# Mutations in a nanobody directed at an Arenimonas DUF2383 domain-containing protein

Target sequence: MGGGTTALPNPYAKERRMTDTTNNLSDLIEISEDGTAFYEEAAQKVKDKKLSTLFTRLAKAKSDLAAELSGEVKPVAGKKKPAKRTETTLGELSKAYAGLRKQWPEAGAERYVRMAEVEGQLQTTFQKVVLDKDHSFVVRVLAKQYVSKAEVLNKELRACNRNA

Starting nanobody, numbered sequentially rather than by an antibody scheme: QVQLQESGGGLVQTGGSLRLSCKASGRTSRIPLSAWSRQAPGKQREFVASIRWSDGSTYYSGSVKGRFTVSRDNAKETVYLQMNDLKPEDSAVYYCAAAFRLEFTDDNDRYHYWGRGTQVTVSS

Modelled complex:
């Protein structure tokens, strides 16, 4: 590649770009708590005891993950100004949880379809974290533990859609 | 599971001061970020100020122009909002909020938990 080109391809970029590079630890903690807050509210609002129990288990899995990930935060001073949320997979999932919380009283059975979609996308996101060497070993282990729980819980949640 | 309770609202004259408190309870030991927002009748909820629990650093909206100070007491799991030089346009219901995130945000939709609010009325 001579000096006549304005840019050269980076032959090593694929390894560093296998996942969204903006999925930092803060974003993983935030999305876990987005889900926690939603399922805690949903568990309190449904009358069906089996659904309430399932939603409580979904909330617990996510709150445990949020707490464990928070333990990996180094005690350094953060930025003093708000960062604007960029368009990322985690940003879209966060908006999805916020929407589900706002619309719960008026939503019909289609809410369970939407919930299962959101949970599937979140599971896929954490599956990518498991393989992302930009994350520490401990964070990748925590993601793997969550994925194992999510596989079971998300199957149960999808079954609720079929009974609706 | 995280519950927030505001107190300290009331009626005050223009130029006066009030101090609001927000006590957290439930699953609270790891809350990274607390905030205050306010909502006047007919308006959207407006971010006011936030505090990071880990280092006590703060962030303020421009509308409060150094008149308001947010602070924390780790032992009591309580956040305060000291409001000085109050104006009629500061009249609103003030809400405490908590978020499990490490970076400041002024986007109210990114706060996971909210209190029920406390009324502040500033008479002219």
């Amino acid at each position: 590649m001579g000096g006549g080109t304005t840019a050269l391809p980076n032959p090593y970029a694929k390894e560093r770009r296998m996942t969204d590079t903006t999925n930092n630890l803060s974003d993983l903690i935030e999305i876990s708590e987005d889900g926690t807050a939603f399922y805690e509210e949903a568990a309190q609002k449904v009358k069906d005891k089996k659904l309430s129990t399932l939603f409580t288990r979904l909330a617990k899995a996510k709150s445990d993950l949020a707490a464990e990930l928070s333990g990996e935060v180094k005690p350094v001073a953060g930025k003093k100004k708000p960062a604007k949320r960029t368009e990322t997979t985690l940003g879209e999932l966060s908006k999805a949880y916020a929407g589900l919380r706002k619309q719960w009283p008026e939503a019909g059975a289609e809410r369970y379809v939407r919930m299962a979609e959101v949970e599937g996308q979140l599971q896929t996101t954490f599956q990518k974290v498991v393989l992302d060497k930009d994350h520490s070993f401990v964070v990748r282990v925590l993601a793997k533990q969550y994925v194992s729980k999510a596989e079971v819980l998300n199957k149960e949640l999808r079954a609720c859609n079929r009974n609706a | 599971q995280v519950q927030l309770q505001e107190s300290g609202g009331g009626l005050v004259q223009t130029g006066g001061s009030l101090r609001l408190s927000c006590k957290a309870s439930g699953r609270t030991s790891r809350i990274p970020l607390s905030a205050w927002s306010r909502q006047a009748p007919g308006k959207q909820r407006e971010f006011v100020a936030s505090i990071r629990w880990s280092d006590g650093s703060t962030y303020y909206s421009g509308s409060v122009k150094g008149r308001f100070t947010v602070s924390r007491d780790n032992a009591k799991e309580t956040v305060y909002l000291q409001m000085n030089d109050l104006k009629p346009e500061d009249s609103a219901v003030y809400y405490c909020a908590a978020a499990f995130r490490l970076e400041f945000t002024d986007d109210n939709d990114r706060y996971h938990y909210w209190g029920r609010g406390t009324q502040v009325t500033v008479s002219s």

All structures and binding changes described here are computed predictions, not measurements.

## Y111F

The binder's Y111, in CDR3, only grazes target R101. With phenylalanine in its place, predicted binding is improved, and the mutant becomes the running best. F111 is just as peripheral, although binder R110 gains a hydrogen bond to the backbone of target A83. The contacts at position 111 do not explain the improvement.

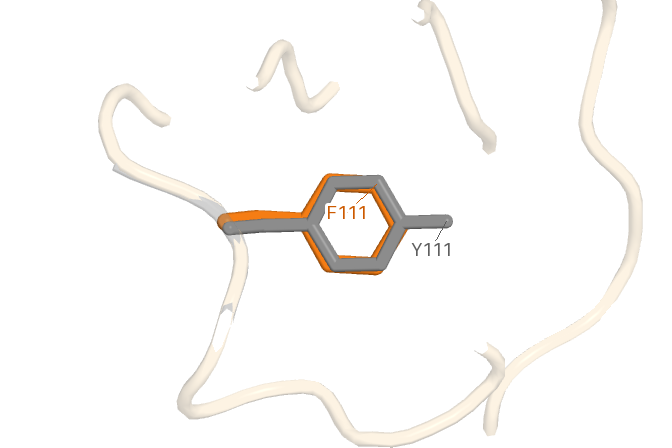
The Y111F site, with the old side chain gray and the new one orange; target residues, blue in these close-ups, are too distant to appear. These views use one predicted model apiece and draw its polar contacts as dashes; the description keeps to bonds found in a majority of the models.

## F100L and L102F

In CDR3, F100 rests against target E33, and L102 against target S26 and V73. Mutating both makes predicted binding much weaker, so neither mutation is kept. L100 reaches target I29 and E33, but F102 merely brushes V76 and G78. Losing the hold on S26 may contribute, though the two mutations cannot be judged separately.

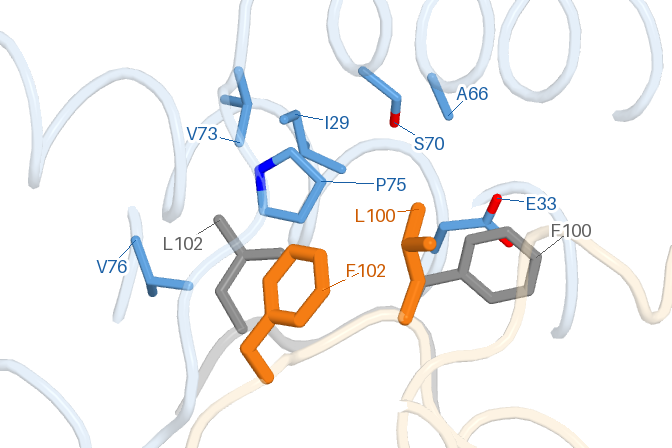
F100L and L102F, with target residues including I29, E33, V73 and V76.

## L102Y and R110F

L102 again starts beside target S26 and V73. R110, also in CDR3, forms a salt bridge with target E30 and a hydrogen bond to the A83 backbone, but lies against the like-charged R85. Predicted affinity is higher for the double mutant, which becomes the running best.

Y102 covers target S26, I29 and E30, and its backbone hydrogen-bonds to E30. F110 lies against target R85, S94 and K95, while binder R101 gains a salt bridge to target D34 but now sits near R85 itself. A neutral ring plausibly suits the long aliphatic stems of arginine and lysine better than another positive charge does, but the gain belongs to the pair.

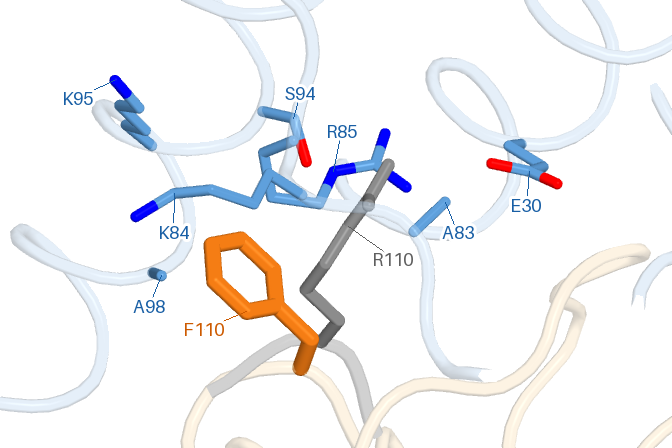
R110F, with target residues including E30, R85, S94 and K95.

## S57G

The binder's S57, in CDR2, makes no lasting contact with the target. The predicted effect of glycine is positive, and the mutation joins the running best. G57 makes no steady contact either, but binder D55 gains a hydrogen bond to the target G78 backbone, and binder E103 and Q1 settle against target K79 and E40, respectively. Glycine's backbone freedom may let CDR2 fit the target loop more closely.

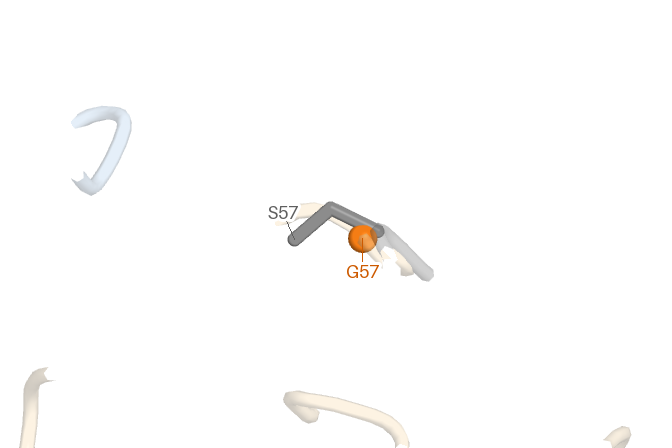
S57G, with no target residue near enough to be drawn.

## D55H

D55, in CDR2, hydrogen-bonds to the backbone of target G78. Histidine here leaves predicted binding sharply reduced and is not retained. H55 bonds to the target V76 backbone instead and touches A77, while binder R52 and E103 lose their hydrogen bonds to the target K79 backbone. Binder F111 also loses a backbone bond to target R101. The bulkier ring probably disturbs how the binder meets the loop, costing more than it adds.

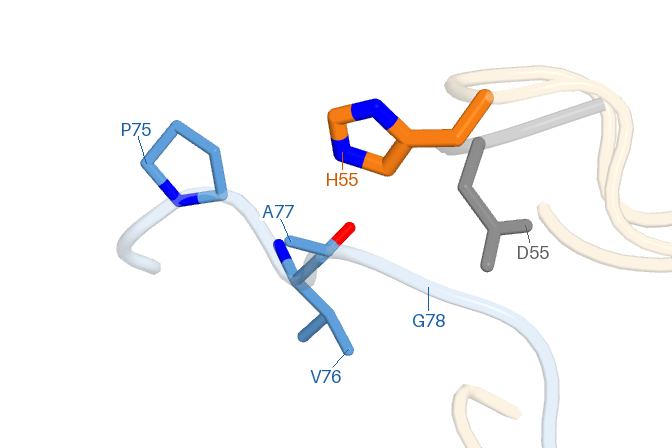
D55H beside target P75, V76, A77 and G78.

## Y102R and F111Y

Y102 covers target S26, I29 and E30, and F111 bonds through its backbone to target R101. This mutant has much lower predicted affinity, and the running best stands. The backbone hydrogen bonds at both positions survive, but R102 lies against target V73 instead of the helical patch. Lost packing is a plausible cause, although the restored tyrosine at 111 may share the cost.

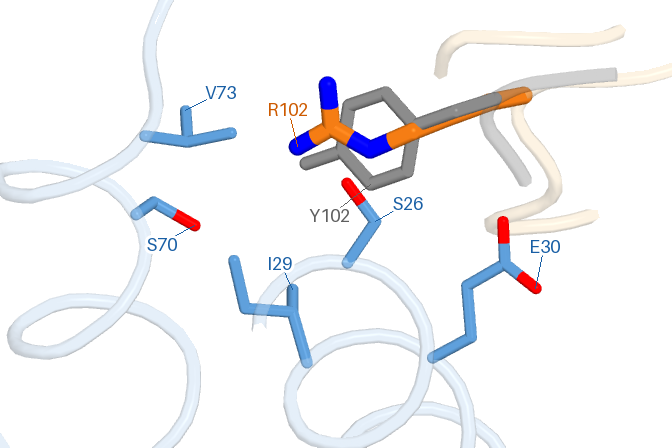
Y102R, with target S26, I29, E30, S70 and V73.

## R101K and Y102M

The binder's R101 forms salt bridges with target E30 and D34, next to where Y102 meets S26, I29 and E30. The predicted effect of mutating both is strongly negative, and the pair is dropped. The complex cannot be modelled reliably, so the new contacts are unknown. Lysine may bridge two carboxylates less readily than arginine, and methionine lacks tyrosine's flat face, but neither effect is isolated.

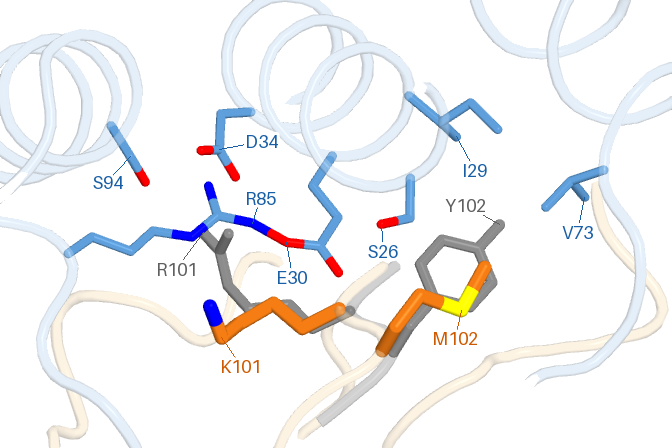
R101K and Y102M, with target residues including S26, I29, E30 and D34.

## D106M

D106, in CDR3, leans on target P82. Predicted binding is essentially unchanged with methionine, and the running best keeps aspartate. M106 touches the same proline, and binder D55 picks up a contact with target A77. Since an acidic and a hydrophobic side chain serve about equally, this position appears tolerant.

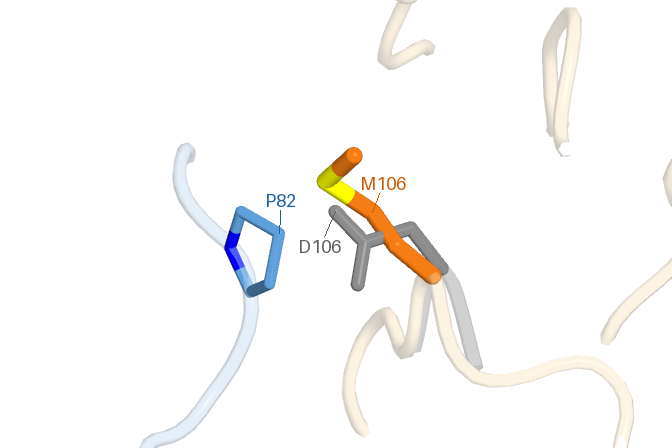
D106M next to target P82.

## R27F and F100I

Both residues meet target E33, R27 through a salt bridge from CDR1 and F100 through packing. Predicted binding is far weaker for this mutant, which is set aside. No dependable binding arrangement emerges. Removing a complementary charge and a ring from around the same glutamate could explain the loss, though their shares are unknown.

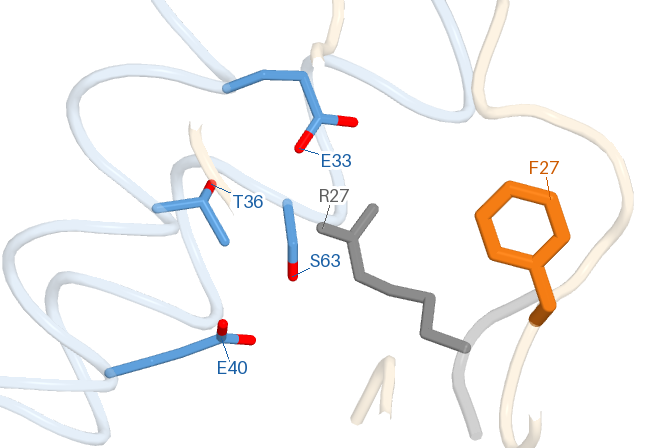
R27F laid onto the earlier design's pose, with target E33, T36, E40 and S63.

## F100Y

This mutation adds a hydroxyl to the ring that rests on target E33. Predicted affinity is lower, so phenylalanine stays. Y100 still lies against E33, and the contacts offer no clear explanation. One possibility is that the hydroxyl is partly buried without a hydrogen-bonding partner.

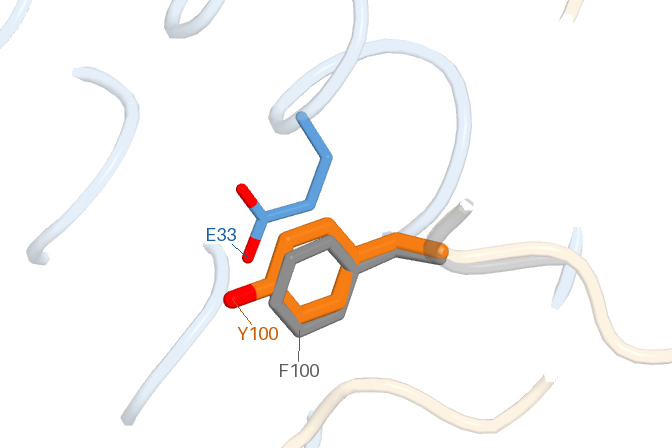
F100Y beside target E33.

## F100L and F104L

F100 contacts target E33, while F104, also in CDR3, lies along the target loop at K80, K81 and P82 and makes a backbone-to-backbone hydrogen bond with A83. With leucine at both positions, predicted binding is greatly reduced, and the running best is unaltered. The binder's placement becomes uncertain. Leucine may offer too little surface to replace these rings, but either mutation could be responsible.

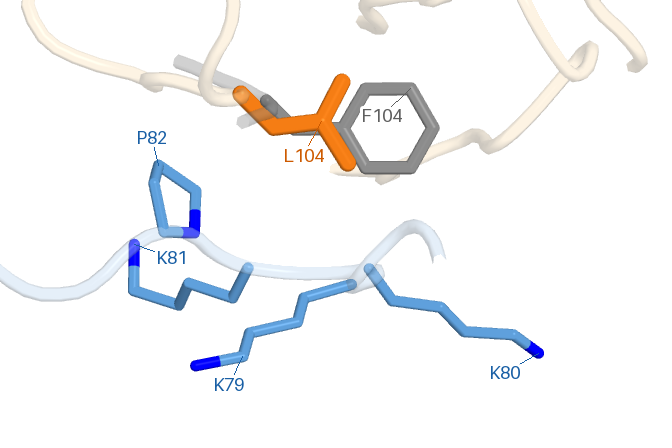
F104L, with target K79, K80, K81 and P82.

## Y59I and R101K

Y59, in CDR2, sits against target K81 and P82, and binder R101 pairs with target E30 and D34. The combination has a strongly negative predicted effect and is discarded. Again no trustworthy complex is obtained. Both mutants containing R101K fare badly, which suggests that arginine matters, although each carries a second mutation.

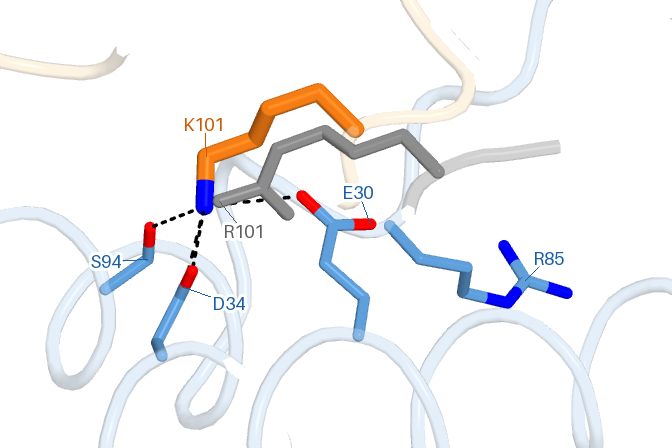
R101K, with target E30, D34, R85 and S94.

## R52Q and F100H

R52, in CDR2, touches target G78 and hydrogen-bonds to the K79 backbone, while F100 lies against target E33. Predicted affinity is much lower, and neither mutation is carried forward. The model settles on no convincing orientation. Glutamine may be too short to reach the loop, or histidine too polar to stand in for phenylalanine.

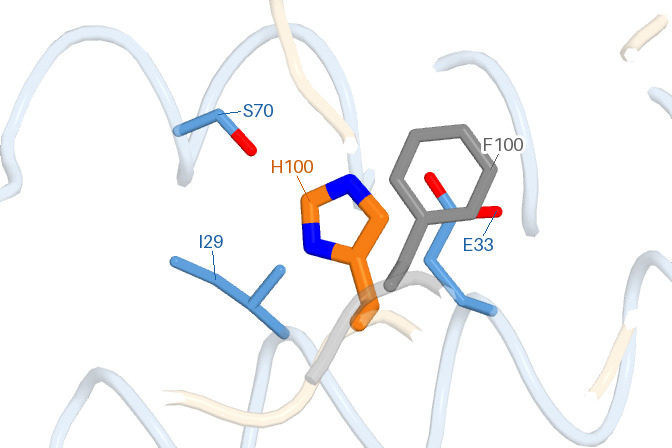
F100H, with target I29, E33 and S70.

## Y102F and F110R

Y102 covers target S26, I29 and E30, and F110 lies against target R85, S94 and K95. Predicted binding is weaker for this mutant, so both original rings remain. F102 keeps target I29 but shifts toward S70 and V73. R110 regains its salt bridge to target E30 along with its unfavorable proximity to R85, and binder R101 loses its bridge to target D34. This largely reverses the contacts gained with L102Y and R110F, supporting that pair without separating its members.

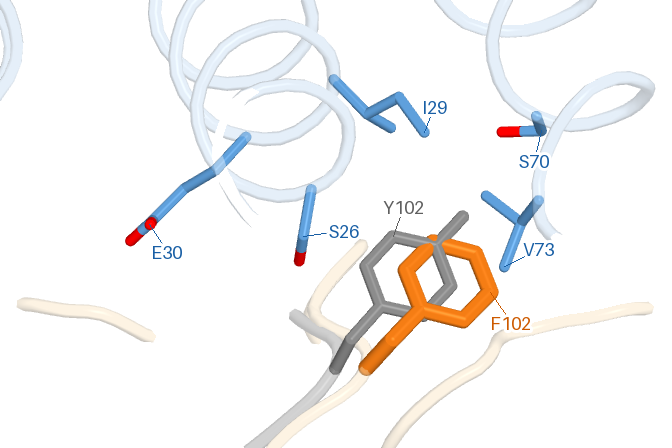
Y102F, with target S26, I29, E30, S70 and V73.

## Y102R

Here arginine alone replaces the tyrosine that covers target S26, I29 and E30. Predicted binding is severely reduced, and the mutation is rejected. R102 only skims S26 and E30, and binder D55 loses its hydrogen bond to target G78. Y102R is thus damaging even without F111Y, probably because a flexible, charged side chain cannot reproduce the ring's packing, despite the nearby glutamate.

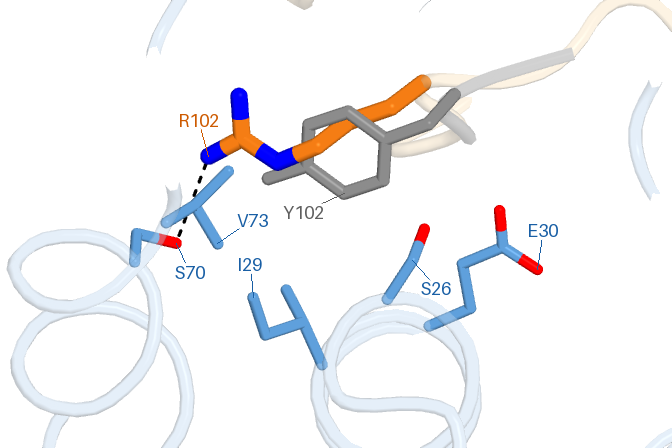
Y102R as a single mutation, with target S26, I29, E30, S70 and V73.

## Y102D

Aspartate now replaces the same tyrosine at target S26, I29 and E30. Predicted affinity is far lower, leaving the running best in place. No reliable structure of the complex results. A short acidic side chain would probably leave I29 uncovered and repel E30.

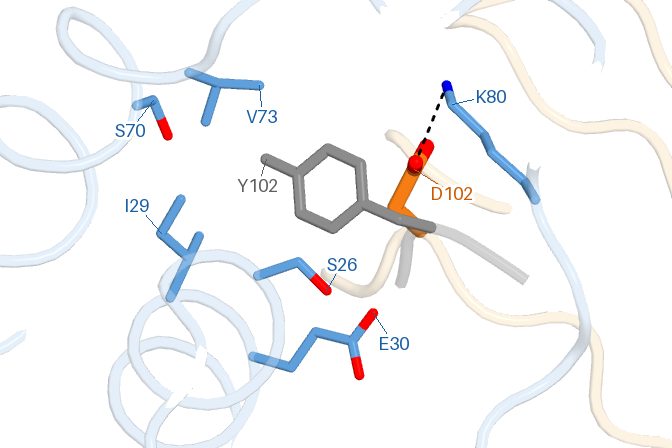
Y102D, with target residues including S26, I29 and E30.

## The final design

The best design overall carries S57G, L102Y, R110F and Y111F. Its interface is modelled with confidence, and its predicted binding is much stronger than that of the starting nanobody.

Final sequence: QVQLQESGGGLVQTGGSLRLSCKASGRTSRIPLSAWSRQAPGKQREFVASIRWSDGGTYYSGSVKGRFTVSRDNAKETVYLQMNDLKPEDSAVYYCAAAFRYEFTDDNDFFHYWGRGTQVTVSS

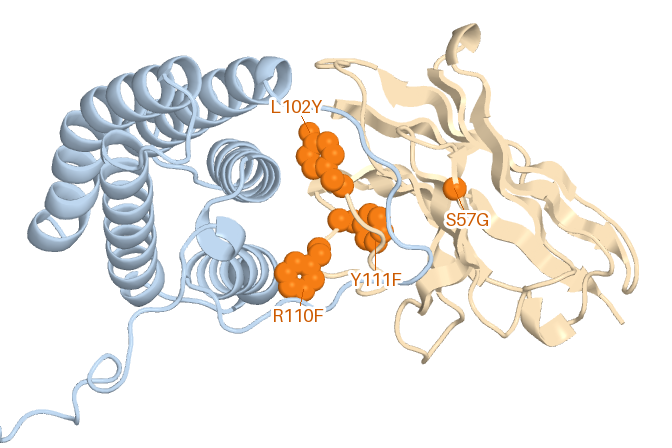
The final complex, with the target pale blue, the binder pale orange and the side chains that differ from the start as orange spheres.

## What the target wants from a binder

Along the target helix from S26 to D34, the predictions favor rings interspersed with arginines. Binder Y102 covers S26, I29 and E30, and F100 lies against E33, while binder R101 pairs with E30 and D34 and R27 with E33. The evidence is most direct for tyrosine at 102 and phenylalanine at 100, as the arginines were only mutated alongside other residues.

At the target loop from G78 to A83, the favored design makes backbone hydrogen bonds through binder R52, D55, E103 and F104, and lays Y59 and F104 against K81 and P82. Glycine at 57 seems to assist this fit, while 106 accepts aspartate or methionine. Near the basic target residues R85 and K95, phenylalanine at 110 is preferred to arginine, at least when paired with Y102. Phenylalanine is also favored over tyrosine at 111, for reasons that remain unclear.

The predictions argue against either charge at binder position 102, histidine at 55 and an added hydroxyl at 100. Less conclusively, they also discourage lysine at 101 and replacing the rings at 59, 100 and 104 with aliphatic side chains.